Tuning a nanobody against an Id-2-related protein

The target is the DNA-binding protein inhibitor Id-2-related protein from Gammaproteobacteria.

Target sequence: MKFNQEHIAELNLLLQFDLSSAATGIKVHNEAAEDVRNAVARLFAKGLCTKTDGGYLTDEGIEVAEHAEKVLRVLSA

Starting nanobody, numbered sequentially along the chain: QVQLQESGGGLVQAGGSLRLSCAASGIIISKKVVAWYRQTPGKQRERIAIISILGRPDYVDSVKGRFTISRDDAKNTMYLQMNSLIPEDTAVYYCNLVIVVNGKAVEFWGRGTQVTVSS

Modelled complex:
């Protein structure tokens, strides 16, 4: 198995949430690119964020985002 | 056809408990994302409890510690146990199922059940 473009879009969105501050969320506007709008809706559908256009991460969303950050940090070294 | 039907709402005194049920037909809820929303008149529906794709429950702060979401896969039914109810919990409660079809989220909703908490 390998990451596809939909997985990559979801990973990049997870990295946009500020994990050092629980008070900051994101909003993907309805004028954003279609692939970005669909990716945030898939995160919502999986229970990783609180709104169809972003909002905040759920508890599981935070854990997944932390893993994504670690993967990116290692691979970027 | 997919159908979600809530039950278990009603009138209850503050401090009391209710258990809401949502029976699903036309779709299997096992391993899917399920949620409870509530809505007061004039406000947007608020997602108050969810079971994520990996089965982890999550709650908004206003209900955390008082409400518990669960499901019984054998009965194809999800539940919301509501304890220590307060008048601010008065709302129409909706069950919700979300799936991904062709890269897009698709939502299914129940008709709602009224919960009224008297002071």
């Amino acid at each position: 198995m390998k990451f596809n473009q939909e997985h990559i879009a979801e990973l990049n969105l997870l990295l946009q949430f500020d994990l050092s501050s629980a008070a900051t969320g994101i909003k993907v506007h309805n004028e954003a690119a279609e692939d970005v709008r669909n990716a945030v809706a898939r995160l919502f559908a999986k229970g990783l964020c609180t709104k169809t256009d972003g909002g905040y991460l759920t508890d599981e969303g935070i854990e997944v985002a932390e893993h994504a950050e670690k993967v990116l940090r290692v691979l970027s070294a | 056809q997919v159908q979600l039907q809530e039950s278990g709402g009603g009138l209850v005194q503050a401090g009391g408990s209710l258990r809401l049920s949502c029976a699903a037909s036309g779709i299997i809820i096992s391993k899917k994302v399920v949620a409870w929303y509530r809505q007061t008149p004039g406000k947007q529906r608020e997602r108050i409890a969810i079971i994520s794709i990996l089965g982890r429950p999550d709650y908004v702060d206003s209900v955390k510690g008082r409400f518990t979401i669960s499901r019984d896969d054998a009965k194809n039914t999800m539940y919301l146990q509501m304890n220590s109810l307060i008048p601010e919990d008065t709302a129409v409660y909706y069950c919700n199922l979300v799936i991904v079809v062709n890269g897009k989220a698709v939502e299914f909703w129940g008709r709602g059940t009224q919960v009224t908490v008297s002071s």

All structures and effects on binding here are a prediction model's estimates, not measurements.

Q: The starting design is the first reference, and it has no reliable placement on the target, so the contacts of its CDR2 residue Ser52 are unknown. Does Ser52Arg weaken the predicted interaction?

A: Yes, it is predicted to weaken it. The variant cannot be placed reliably either, so no contact explains the loss.

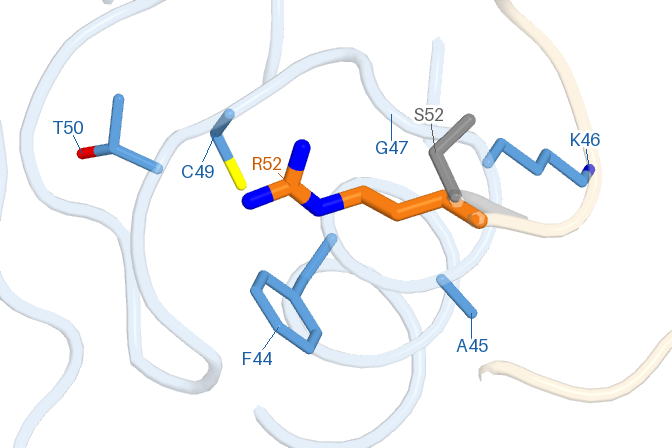
Ser52Arg, with the old binder laid onto the new pose, the old side chain gray, the new one orange, and target residues including Phe44, Lys46 and Gly47 blue. Only one of the repeated predictions is pictured each time, with dashes for its possible hydrogen bonds; the text follows the consensus of the predictions, so the two can differ.

Q: The binder's Val33, in CDR1, likewise has no known partners. What happens to predicted affinity when Val33Ile is introduced?

A: Predicted affinity falls. Isoleucine adds just one carbon, but without a dependable complex the cause stays open.

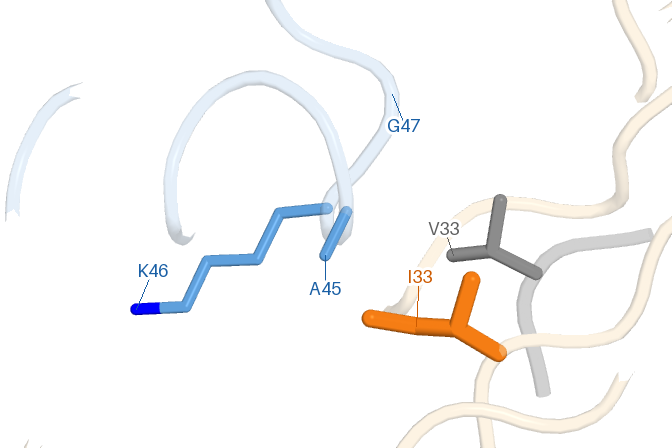
Val33Ile beside target Ala45, Lys46 and Gly47.

Q: True or false: Ser52Gly, which removes that CDR2 side chain altogether, would outperform the reference in predicted binding.

A: True, it is predicted to outperform it by far, and it becomes the reference. A defined complex appears, with Gly52 grazing target Lys46, Gly47 and Glu60, while the backbone of binder residues 53 to 56 hydrogen bonds to Glu60. Glycine's flexibility and lack of a side chain probably let the loop curl around this carboxylate.

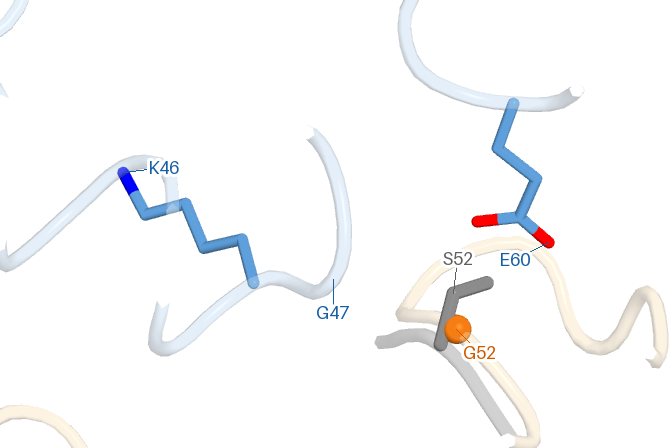
Ser52Gly beside target Lys46, Gly47 and Glu60.

Q: The binder's Leu54, in CDR2, rests against Glu60 on a target helix and offers it a backbone hydrogen bond. If I introduce Leu54Ile, what happens to binding?

A: Predicted binding decreases sharply, and the placement becomes uncertain. Isoleucine branches right next to the backbone, which may hinder the turn around target Glu60.

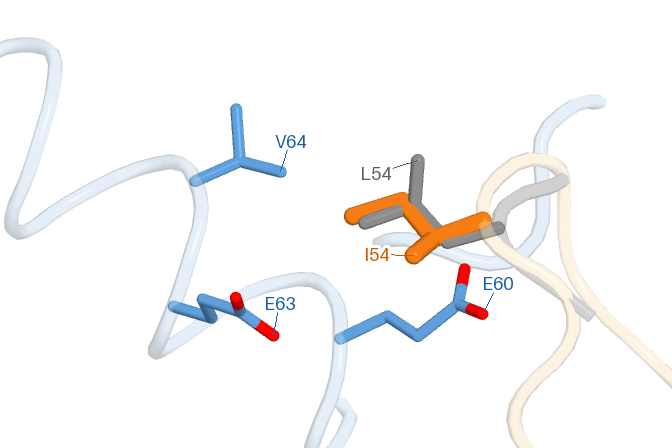
Leu54Ile beside target Glu60, Glu63 and Val64.

Q: The backbone of Gly55 in CDR2 bonds to target Glu60, and Lys104 in CDR3 brushes target Glu34 and Asn38. What is the call on Gly55Arg/Lys104Ser: keep, cut, or indifferent?

A: Cut; modelled binding worsens greatly and no dependable complex remains. The turn may need glycine, or the lysine's charge may help near target Glu34, but the trial cannot separate the two.

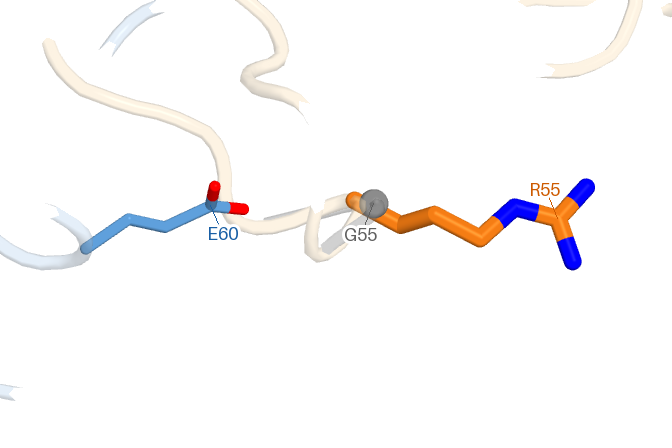
Gly55Arg beside target Glu60.

Q: Leu54Glu/Lys104Ser replaces the leucine lying on target Glu60 and the lysine near target Glu34. What does it do to the interaction?

A: It greatly loosens the predicted interaction, leaving no clear pose. A new negative charge beside target Glu60 would plausibly be repelled, though Lys104Ser, shared with the previous trial, could also be responsible.

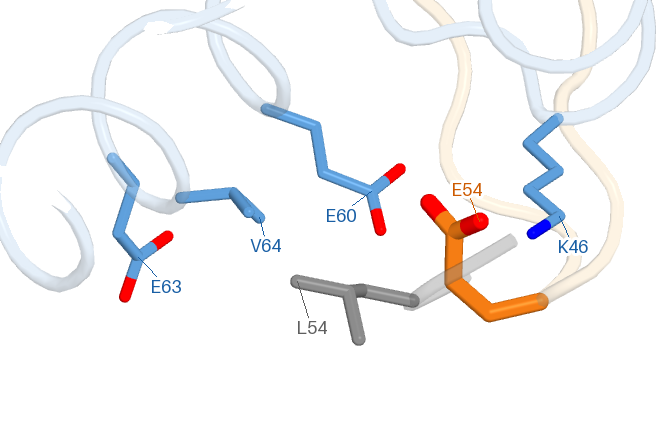
Leu54Glu beside target Lys46, Glu60, Glu63 and Val64.

Q: The binder's Val33 sits against target Ala45 and Lys46, and Ala105 in CDR3 against target Ala41. Does Val33Tyr/Ala105Trp weaken the interaction?

A: Yes, the predicted interaction is far weaker and the pose is no longer trustworthy. Both small residues meet a target helix, where there may be no room for an aromatic ring. Either mutation could be at fault.

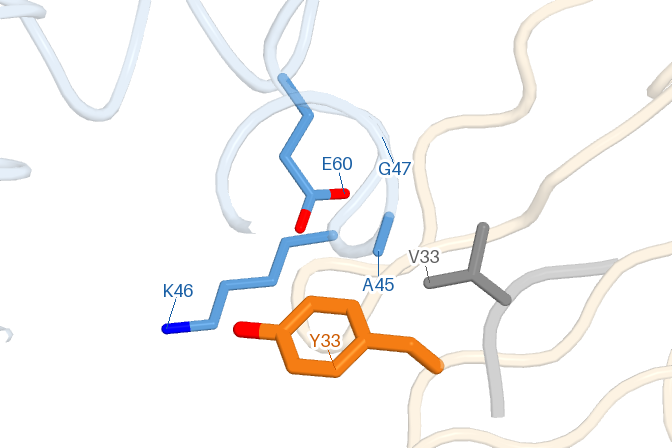
Val33Tyr beside target Ala45, Lys46, Gly47 and Glu60.

Q: Gly103 in CDR3 makes a backbone hydrogen bond to target Arg42, as the binder's Gly55 does to target Glu60. What happens to affinity with Gly55Arg/Gly103Asp?

A: Computed affinity falls steeply, and the binder has no settled position. Glycine allows backbone angles that other residues resist, so either replacement might distort a bonding loop.

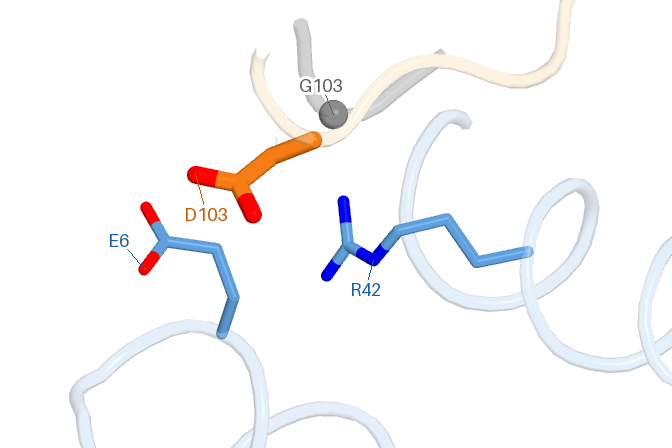
Gly103Asp beside target Glu6 and Arg42.

Q: The binder's Gly52 only skims target Lys46, Gly47 and Glu60. True or false: Gly52Asn would outperform the reference.

A: False, it is predicted to underperform. Asn52 presses on target Gly47 and Glu60, and new salt bridges join binder Arg56 to target Glu60 and binder Lys104 to target Glu34. However, binder residues 53 to 55 lose their backbone bonds to Glu60, which suggests that those bonds matter more than the added charge pairs.

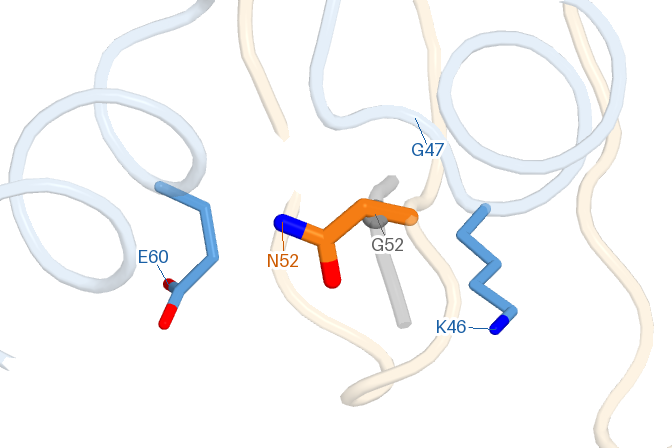
Gly52Asn beside target Lys46, Gly47 and Glu60.

Q: Arg56 in CDR2 lies along target Glu60, bonds to it through the backbone and forms a salt bridge with target Glu63. If I introduce Gly52Asn/Arg56Lys, what happens to binding?

A: Expected binding decreases greatly, and no reliable pose survives. Gly52Asn alone costs less and retains a pose, so Arg56Lys appears to add harm in this setting. Lysine keeps the charge but may miss arginine's reach and broad hydrogen-bonding tip.

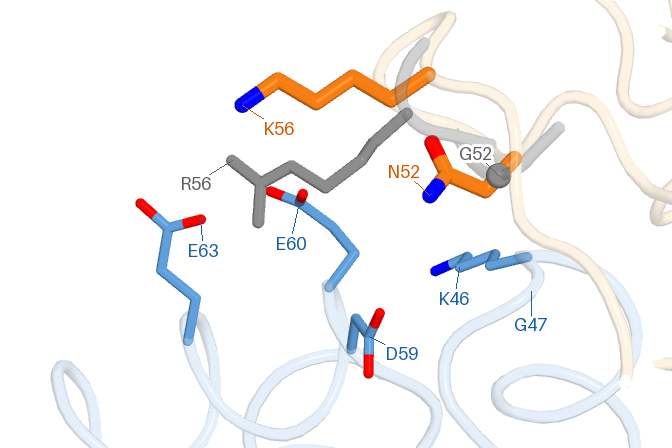
Gly52Asn/Arg56Lys beside target Lys46, Gly47, Asp59, Glu60 and Glu63.

Q: Gly52Phe/Arg56Lys alters the same two binder residues facing target Glu60. Keep, cut, or indifferent?

A: Cut; predicted binding is much worse and the complex is ill defined. A ring at position 52 could crowd the loop, although its effect cannot be separated from the lysine's.

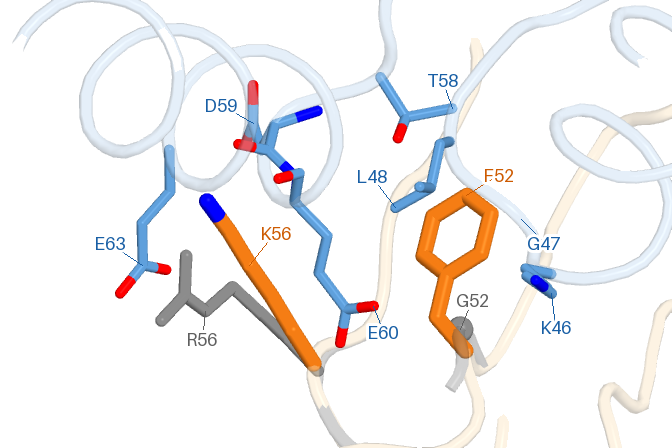
Gly52Phe/Arg56Lys laid onto the earlier design's pose, with target residues including Lys46, Gly47, Glu60 and Glu63.

Q: Ile53 in CDR2 leans on target Lys46, shares a backbone-to-backbone hydrogen bond with it and also bonds to target Glu60. Val101 in CDR3 has no consistent partner. What does Ile53Leu/Val101Lys do to the interaction?

A: It tightens the predicted interaction, and both mutations join Ser52Gly in the reference. Leu53 loses the bond to Lys46 but keeps the packing and its backbone bond to Glu60, while Lys101 still finds no steady partner. Binder Val33 now also meets target Gly47, and binder Val100 meets target Lys46. The binder may be seating more snugly, but neither mutation can claim the credit alone.

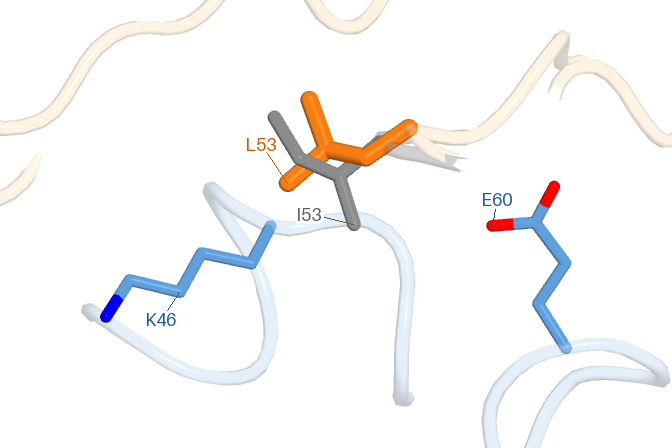
Ile53Leu beside target Lys46 and Glu60.

Q: In CDR2, Ile50 just reaches target Gly47, and Leu54 rests on target Glu60. Does Ile50Val/Leu54Trp weaken the interaction?

A: No, the modelled interaction is essentially unaffected, and the reference stays. Trp54 keeps the backbone bond and spreads over target Glu60, Glu63 and Val64, but Val50 has no steady contact and binder Asp58 stops packing against target Asp59. Gains and losses may cancel. In this pairing, at least, position 54 accepts bulk.

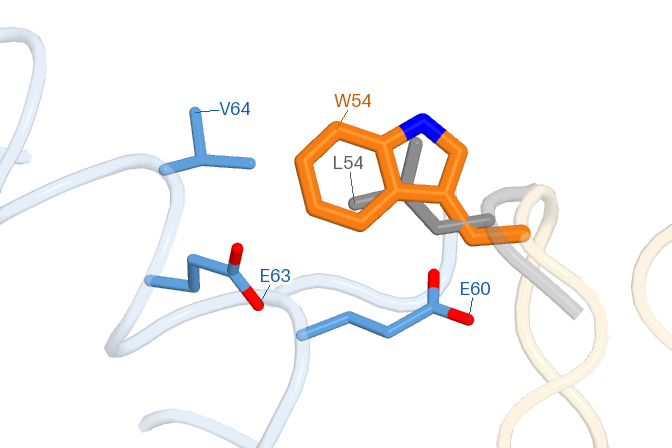
Leu54Trp beside target Glu60, Glu63 and Val64.

Q: The binder's Val33 now nestles against target Lys46 and Gly47. What happens to affinity when Val33Phe is introduced?

A: Predicted affinity falls a long way. Phe33 contacts target Ala45 and Lys46, and binder Arg47 gains bonds to the backbone of target Phe44 and Cys49. Meanwhile binder Leu53 comes off Lys46, and binder Asp58 loses its hydrogen bond to target Asp59. The ring seems to shift the binder, consistent with the losses in every trial that enlarges Val33.

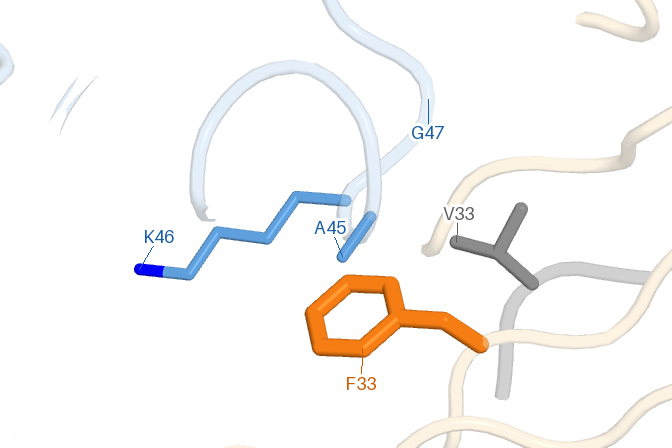
Val33Phe beside target Ala45, Lys46 and Gly47.

Q: Ile99 in CDR3 makes only glancing contact with target Ala45. True or false: Ile99Phe would outperform the reference.

A: True, it is predicted to bind better, and it is carried forward. Phe99 touches Ala45 just as lightly, so the contacts do not explain the gain. The ring might instead steady the binder's own loop.

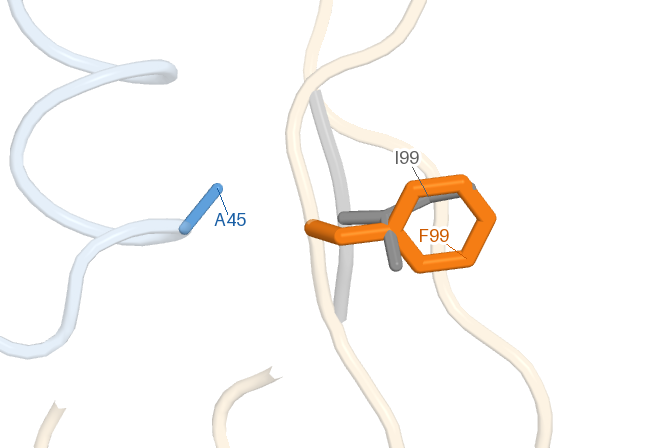
Ile99Phe beside target Ala45.

Q: Val100 in CDR3 fits against target Arg42 and Lys46. If I introduce Val100Leu, what happens to binding?

A: Computed binding decreases sharply, so the valine stays. Leu100 adds contact with target Ala45, but binder Gly103 loses its backbone bond to Arg42. The longer side chain probably nudges the loop away from the helix.

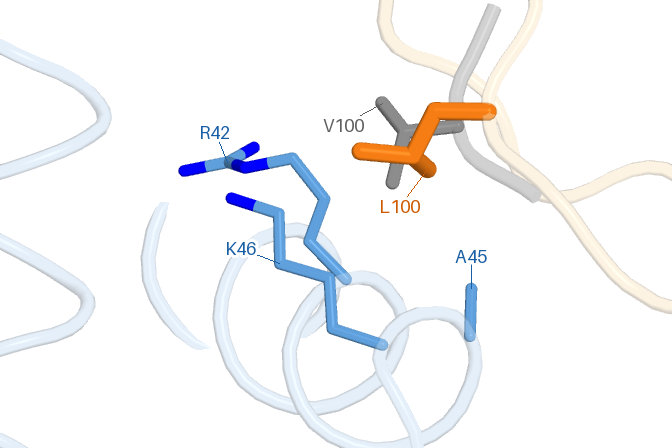
Val100Leu beside target Arg42, Ala45 and Lys46.

The best design overall carries Ser52Gly/Ile53Leu/Ile99Phe/Val101Lys. It is predicted to bind far better than the start, with moderate confidence in its interface.

Final sequence: QVQLQESGGGLVQAGGSLRLSCAASGIIISKKVVAWYRQTPGKQRERIAIIGLLGRPDYVDSVKGRFTISRDDAKNTMYLQMNSLIPEDTAVYYCNLVFVKNGKAVEFWGRGTQVTVSS

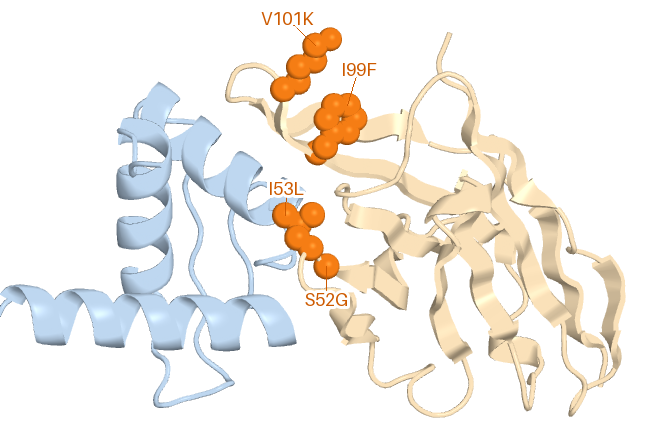
The whole final complex, with the target pale blue, the binder pale orange and the side chains that differ from the start as orange spheres.

The predictions favor a binder whose CDR2 backbone, from position 53 to 56, wraps target Glu60. That arrangement does best with glycine at 52, alongside leucine at 53, glycine at 55 and an arginine at 56 that reaches target Glu63, although Leu53 and Gly55 are tested only in combinations. Position 54 suits leucine and perhaps tryptophan, but not isoleucine and possibly not an acid.

Along the target's stretch from Ala41 to Gly47, the predictions favor compact nonpolar binder residues: Val33, Val98, Val100 and Ala105, with Gly103 bonding to target Arg42. Phenylalanine is preferred at binder position 99 despite little contact. Avoid enlarging Val33 or Val100, and be wary of extra side-chain contacts that cost the backbone hydrogen bonds to target Glu60 or Arg42.